The target was a Roadblock/LAMTOR2 domain-containing protein from Bacteria candidate phyla.

Target sequence: MKVEEVTKIPKVLGAGLATDDGFVIESQFTVGYDSEKFASMAAQIVNRIKKSLNIEKTTSILYTSNSVFFIKNTEEGIFFVICQKDANLGLVKINIDKST

Starting minibinder sequence: DPNDERLVVIVLADAPDGEFKKELVIMFFVFNHKTGIARQAKDREIRLPSRNDDPSVNLAVEMKPKYAYILFDGRLYRLDLDTYDLEFLADFSN

A model of the two together, with the target as the first chain:
């Protein structure tokens, strides 16, 4: 549900919600994108952050790569968004915070 | 490795103790698309402190050259996404 709202933002390539173990609960991605792979990646990063920073709970996480990747640990699971570099990153972040 | 994709992770965390309230932590990962394994790049973590309880974080990415512009707590930084060099550009704090 909240995944669908974020994917409406221009240049968002996909969004999903995953378990702490990296299994997809919900996703909506552009054809050709592997949501299970990105969910696994998001979980690995969140778990490493928790260990590295000695933090049990993450509030908000922003990522960059060849695409921009947002990951947020929420009570419902790990919420993740991938978008193009020229997307409105501020708008994406605001909508992630509203939807989670 | 052609399957590797470099990732830059930006996290706003509570500062560990003492003088500061928050810190922006920049972590570097490599994700291998063939193996599905994410690993932290060696010894490239950057920490930027703030005395503000709720500092702003804004990010913009430029394709050529590959830079991330980070506006943290009113200070503007430029991160080279190829070298991981961070450069302070300006202070806009009020």

All structures and binding outcomes described here were predicted in silico, not measured.

## Mutant 1: A13Q

Binder Ala13, in strand 1, only grazed target Leu53 and Ile55. The A13Q mutant ranked level with the starting design, which remained the parent sequence. Gln13 packed against target Leu53, while binder Met63 lost its contact with target Lys85. The longer side chain appeared to be accommodated without net benefit.

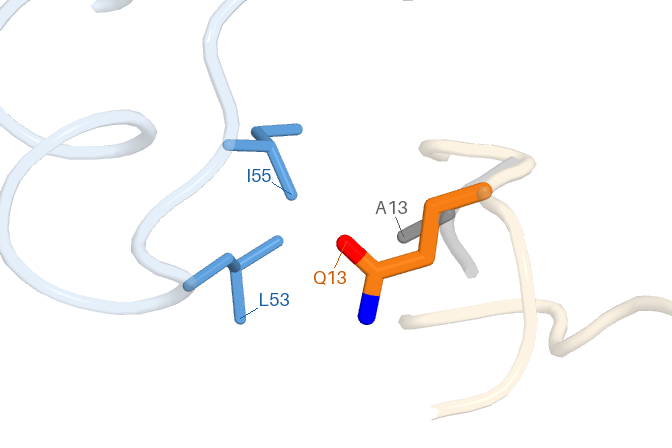
A13Q is shown with the old side chain in gray, the new one in orange, and target Leu53 and Ile55 in blue. In every panel, a dashed line is a polar contact in that particular model; only those that persist from model to model count as bonds in the text.

## Mutant 2: V8R and F29P

V8R replaced a strand 1 valine in marginal contact with target Leu62 and Tyr63, and F29P a strand 2 phenylalanine resting on target Ile45 and Arg48. The mutant ranked far worse than the parent sequence. Arg8 formed a main-chain hydrogen bond with target Tyr63, but Pro29 retained only Ile45. Binder Phe31 also lost its packing on target Lys37, and binder Gln40 its hydrogen bond to target Arg48. Proline may have distorted the strand as well as removing aromatic surface, although neither substitution was tested alone.

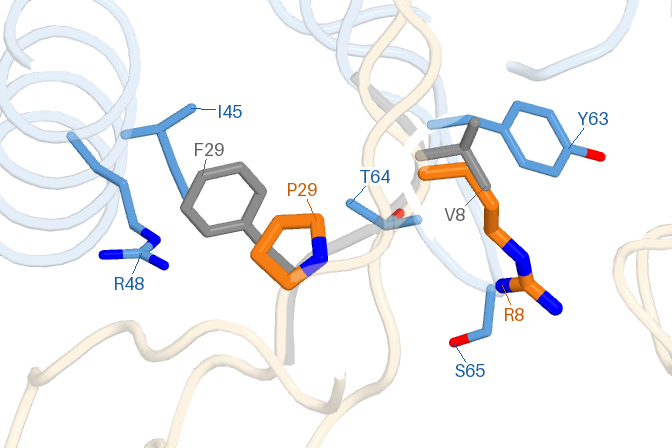
V8R and F29P are shown with target Ile45, Arg48, Tyr63, Thr64 and Ser65.

## Mutant 3: F31I

Binder Phe31, in strand 2, lay against the helical target residues Lys37 and Met41. F31I underperformed the parent sequence in silico. Ile31 kept only Met41, and binder Leu7 and Val9 lost their packing on target Met41 and Ile45, respectively. New contacts from binder His33 to target Phe38 and binder Leu59 to target Tyr63 did not compensate. The shorter, branched side chain probably could not cover the same surface as the ring.

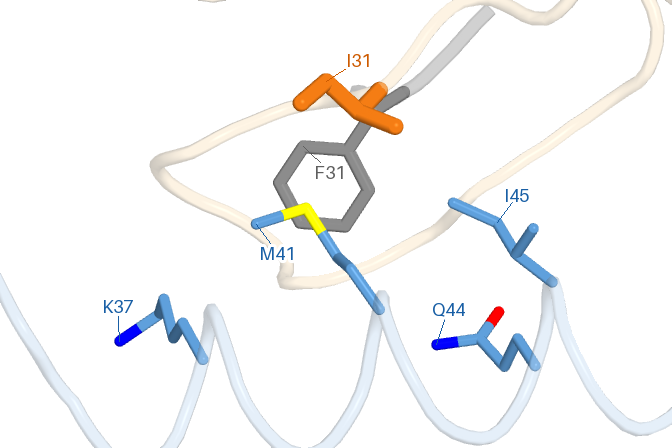
F31I is shown with target Lys37, Met41, Gln44 and Ile45.

## Mutant 4: G18P

G18P altered a binder loop glycine that had no persistent target contact. The ranking was essentially unchanged, and the parent sequence was retained. Pro18 did not engage the target either, suggesting that stiffening this loop mattered little to the interface.

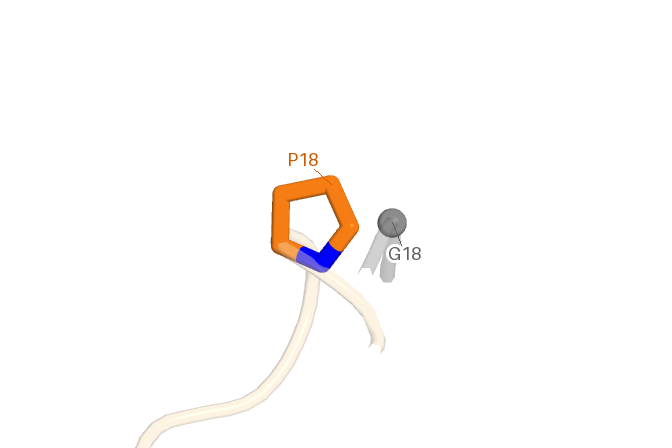
G18P is shown, with no target residue near enough to draw.

## Mutant 5: I10V and H33R

I10V shortened a strand 1 residue that brushed target Ile61, while H33R replaced a loop histidine hydrogen-bonded to target Lys37. Together they ranked worse than the parent sequence. Val10 lightly touched target Thr59, Ser60 and Ile61, and Arg33 made a backbone hydrogen bond to target Lys37. Placing a positive side chain near that lysine may have been unfavorable, but this mutant did not separate the two effects.

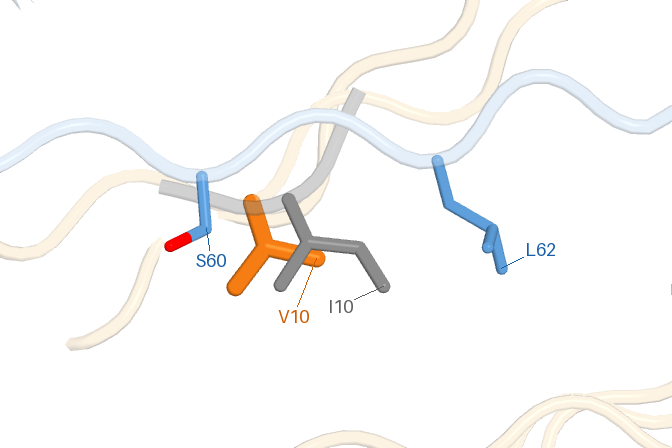
I10V is shown with target Ser60 and Leu62.

## Mutant 6: F31V and Q40R

F31V removed the ring covering target Lys37 and Met41, and Q40R replaced a strand 3 glutamine that packed against and hydrogen-bonded to target Arg48. This pair underperformed the parent sequence by a wide margin in silico. The complex could not be modelled reliably, so no new contacts were assigned. Lost hydrophobic packing and repulsion between binder Arg40 and target Arg48 were both plausible contributors.

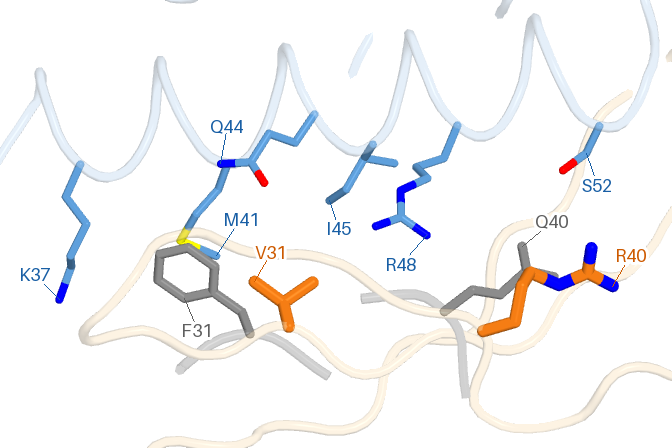
F31V and Q40R are shown with target Lys37, Met41, Gln44, Ile45, Arg48 and Ser52.

## Mutant 7: F29L and V61K

Binder Phe29 spanned target Ile45 and Arg48, whereas binder Val61, in strand 5, scarcely reached target Lys85. Combining F29L with V61K gave a worse ranking than the parent sequence. Leu29 kept only Arg48, and Lys61 remained in marginal contact with Lys85. Binder Val9 and Phe31 lost packing on target Ile45 and Lys37, respectively, and binder Ala38 lost its backbone hydrogen bond to target Gln44. Despite gains at binder Ala13 and His33, the fit against the helix seemed looser; the adjacent lysines may also have repelled each other.

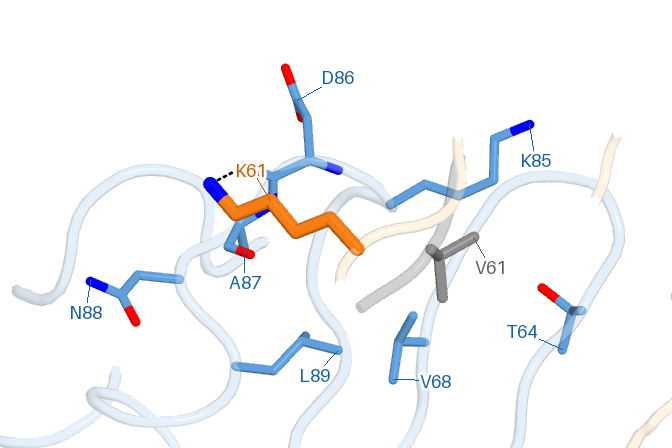
V61K is shown with nearby target residues, including Thr64, Lys85 and Leu89.

## Mutant 8: L7M

Binder Leu7, in strand 1, rested on target Met41. L7M outperformed the parent sequence in silico and was carried forward. Met7 preserved that contact and also reached target Thr64, while binder Leu59 gained packing on target Tyr63. The longer, unbranched side chain probably bridged the target helix and the neighboring loop more readily than leucine.

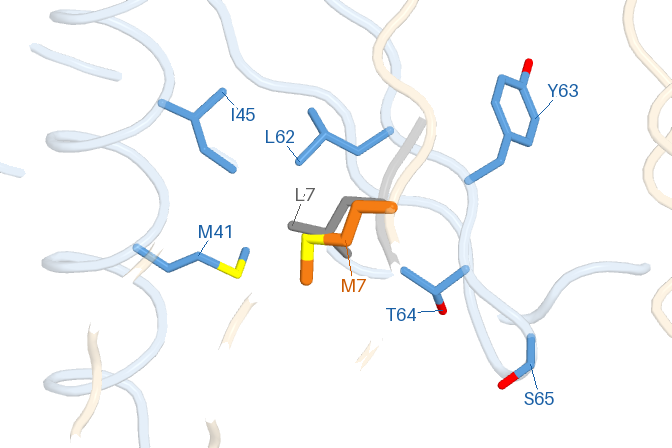
L7M is shown with target Met41, Ile45, Leu62, Tyr63, Thr64 and Ser65.

## Mutant 9: E5D and F31N

E5D shortened a strand 1 glutamate that packed against and hydrogen-bonded to target Thr64. F31N replaced the ring on target Lys37 and Met41 with a small amide. Relative to the parent sequence, the mutant ranked far worse. Asp5 bonded to target Ser65 instead, Asn31 kept only Met41, and binder His33 lost its hydrogen bond to target Lys37. A polar group was probably a poor partner for the methionine, although reduced reach at position 5 could have contributed.

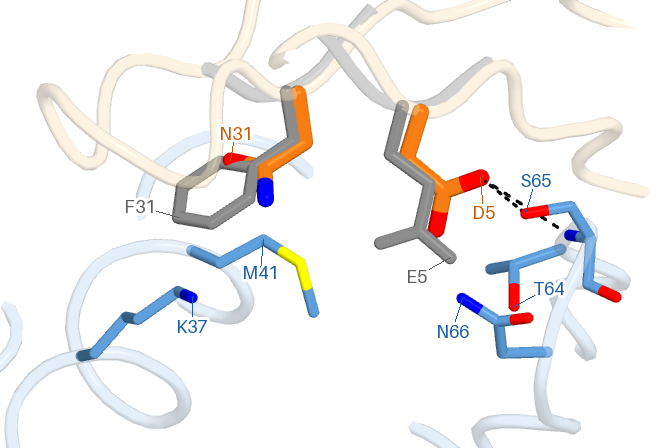
E5D and F31N are shown with target Lys37, Met41, Thr64, Ser65 and Asn66.

## Mutant 10: I10V

In the Met7 background, binder Ile10 shared a main-chain hydrogen bond with target Ile61 and leaned on target Tyr63. I10V alone ranked better and became part of the parent sequence. Val10 kept both interactions and added packing on Ile61. Binder Val11 and His33 gained contacts with target Ser60 and Phe38, respectively, and binder Met63 replaced Leu59 against target Tyr63. The smaller, strand-favoring residue may have let the paired strands settle more closely. This pointed to H33R as the liability in mutant 5, although the backgrounds differed.

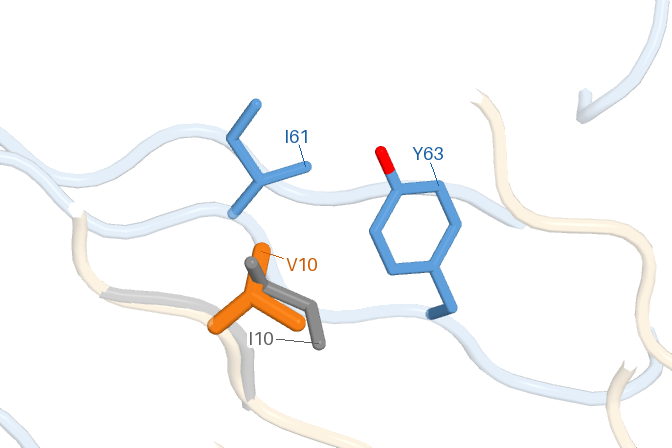
I10V is shown with target Ile61 and Tyr63.

## Mutant 11: R6P

Binder Arg6, in strand 1, made only glancing contact with target Tyr63 and Thr64. With R6P, the design underperformed the parent sequence in silico. Pro6 touched the same residues just as lightly; binder His33 lost target Phe38, and binder Leu59 regained target Tyr63. These shifts explained little, but proline's constrained backbone and missing amide hydrogen may have disturbed the pairing strand.

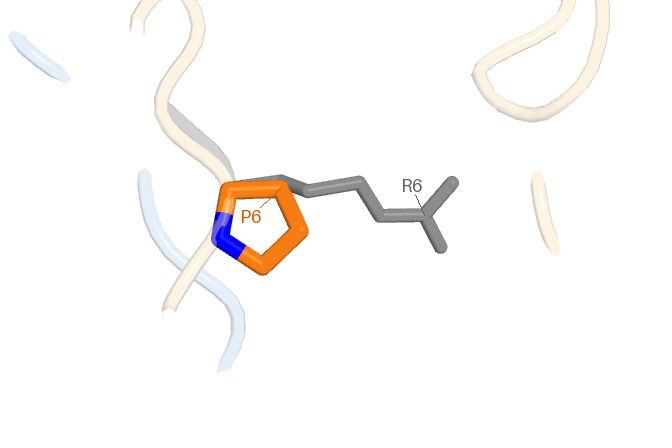
R6P is shown, with no target residue within drawing range.

## Mutant 12: R6L and F31A

R6L replaced the arginine skirting target Tyr63 and Thr64, and F31A reduced the side chain on target Lys37 and Met41 to a methyl group. The result ranked far worse than the parent sequence. Leu6 stayed peripheral, and Ala31 hardly reached Met41. Binder Met7 shifted from target Met41 to Leu62, and binder Glu5 lost its hold on target Thr64, although binder Gly36 and Ala38 gained helix contacts. Loss of the ring was the likelier cause, given the other position 31 mutants, but R6L was not tested separately.

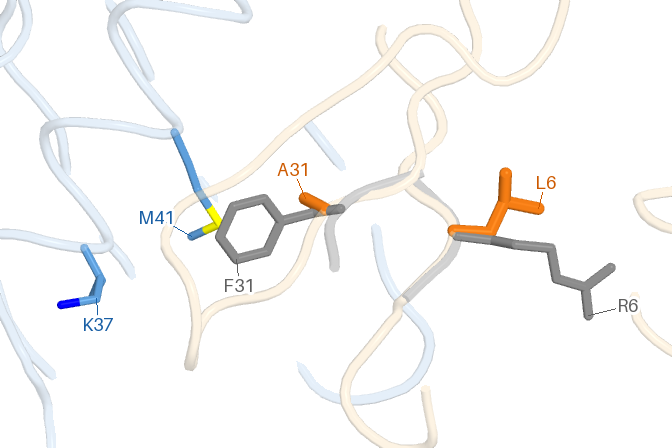
F31A and R6L are shown with target Lys37 and Met41.

## Mutant 13: E5S and V11Q

E5S removed the glutamate bonded to target Thr64, while V11Q replaced a strand 1 valine nestled against target Ile49, Leu53 and Ser60. In silico, the mutant underperformed the parent sequence. Ser5 had no lasting target contact. Gln11 gave up Ile49 but hydrogen-bonded to target Thr58 and Ser60. Binder Val9, Ala13 and Met27 gained packing, yet binder Val10 lost both its packing and its main-chain bond with target Ile61. The new interactions apparently did not offset poorer strand pairing and the lost side-chain contacts, though either substitution could have been responsible.

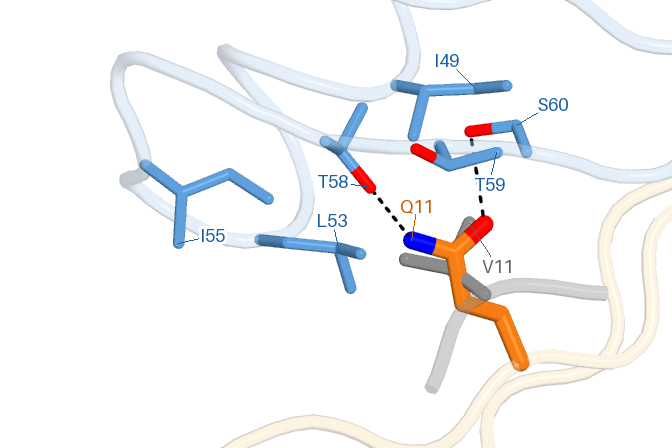
V11Q is shown with target Ile49, Leu53, Ile55, Thr58, Thr59 and Ser60.

## Mutant 14: A13Q

A13Q recurred in a background where binder Ala13 had no consistent target contact. It ranked on a par with the parent sequence and was not retained. Gln13 grazed target Leu53 and Ile55, binder Ala38 gained target Ile45, and binder His33 lost target Phe38. As before, position 13 seemed too peripheral for glutamine to matter.

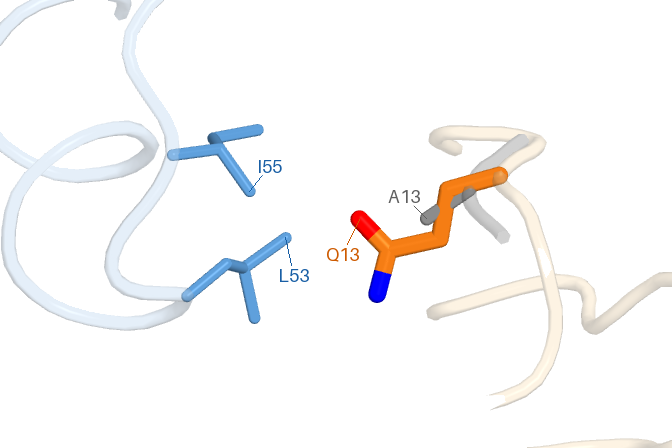
A13Q is shown with target Leu53 and Ile55.

## Mutant 15: L12F and E45L

L12F enlarged a strand 1 leucine that just reached target Thr59, and E45L replaced a loop glutamate in faint contact with target Leu53. The mutant outperformed the parent sequence in silico, and both substitutions were carried forward. Phe12 formed a main-chain hydrogen bond with target Thr59 and packed against target Thr59, Ile61 and Lys93, whereas Leu45 only brushed target Ser52 and Leu53. Binder Ala38 gained target Ile45, while binder Val10 and Val11 lost packing on target Ile61 and Ser60, respectively. The contacts suggested a benefit from extended strand pairing and aromatic coverage, but removing a charge near Leu53 might also have helped, and neither effect was isolated.

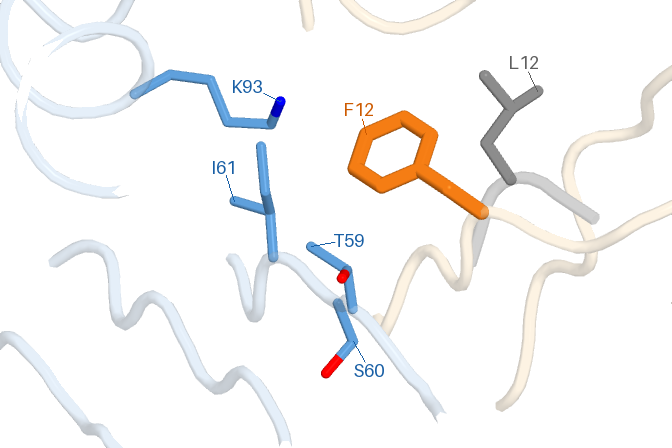
L12F is shown with target Thr59, Ser60, Ile61 and Lys93.

## Mutant 16: K34E

K34E reversed the charge of a binder loop residue with no sustained target contact. Its ranking was comparable to that of the parent sequence, which was kept. Glu34 likewise found no partner, so charge at this site appeared unimportant.

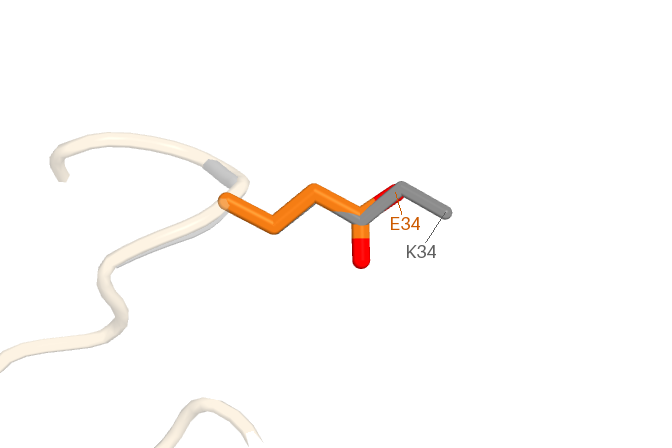
K34E is shown, with no target residue close enough to include.

## Mutant 17: D43A

Binder Asp43 lay in a loop and made no stable contact with the target. D43A ranked worse than the parent sequence. Ala43 made none either; binder Met63 moved from target Tyr63 to Ser65, and binder Leu59 picked up Tyr63. The contacts did not explain the decline, though an effect on loop shape or longer-range electrostatics was possible.

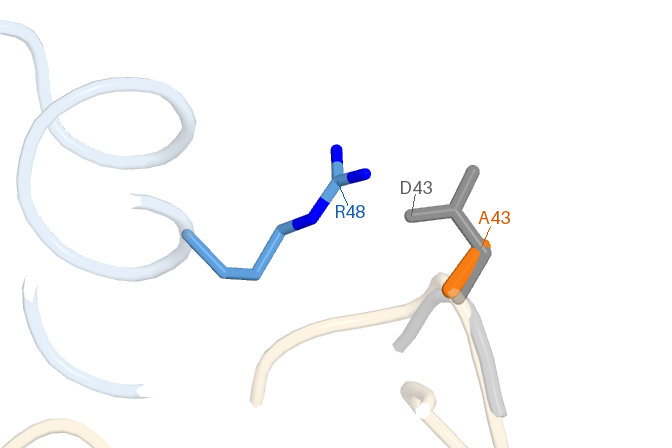
D43A is shown with target Arg48.

## Mutant 18: K34E and F92Y

K34E and F92Y changed two binder loop residues, neither in regular contact with the target. The mutant ranked about the same as the parent sequence and was not adopted. Glu34 and Tyr92 also remained unengaged, consistent with tolerance of these changes outside the interface.

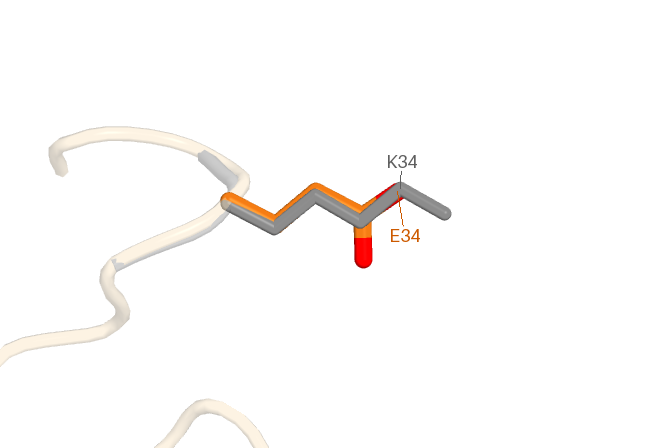
K34E is shown without target residues, none being close enough to draw.

## Final design and interface preferences

The best design was mutant 15, carrying L7M, I10V, L12F and E45L. It ranked far better than the starting design, and its interface was predicted with confidence.

Final sequence: DPNDERMVVVVFADAPDGEFKKELVIMFFVFNHKTGIARQAKDRLIRLPSRNDDPSVNLAVEMKPKYAYILFDGRLYRLDLDTYDLEFLADFSN

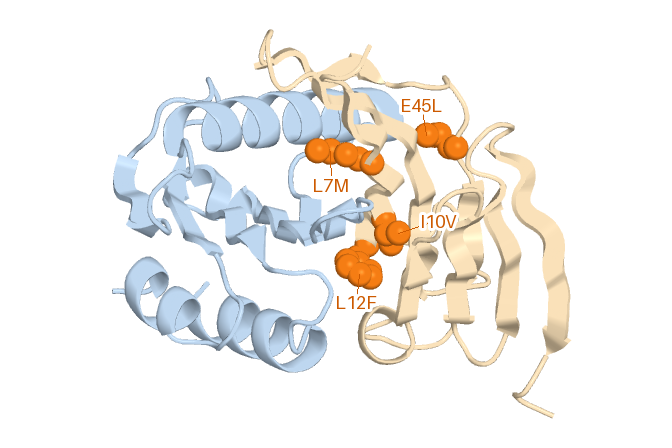
The final complex is shown with the target in pale blue, the binder in pale orange, and side chains that differ from the start as orange spheres.

The predictions favored a binder that paired with a target strand while covering the adjacent helix. Binder Val8, Val10 and Phe12 made main-chain hydrogen bonds with target Tyr63, Ile61 and Thr59, respectively. Along this binder strand, the preferred side chains were a flexible methionine at position 7, a compact valine at 10, a hydrophobic residue at 11 for target Ile49 and Leu53, and, in combination with Leu45, an aromatic ring at 12. Binder Glu5 added hydrogen bonds to target Thr64 and Asn66.

Against the helix, the predictions favored broad hydrophobic side chains, most clearly binder Phe31 on target Lys37 and Met41, and probably Phe29 on target Ile45 and Arg48. Binder Val25 and Met27 extended this surface. Hydrogen bonds bordered it, from binder His33 to target Lys37, binder Gly36 and Ala38 to target Gln44, and binder Gln40 to target Arg48.

The predictions disfavored smaller residues at binder position 31, proline in the interface strands and alanine in place of Asp43. On the less certain evidence of paired substitutions, they also argued against shortening Glu5 or Phe29, a polar residue at position 11, and positive charges at 33, 40 or 61, each near a basic target residue.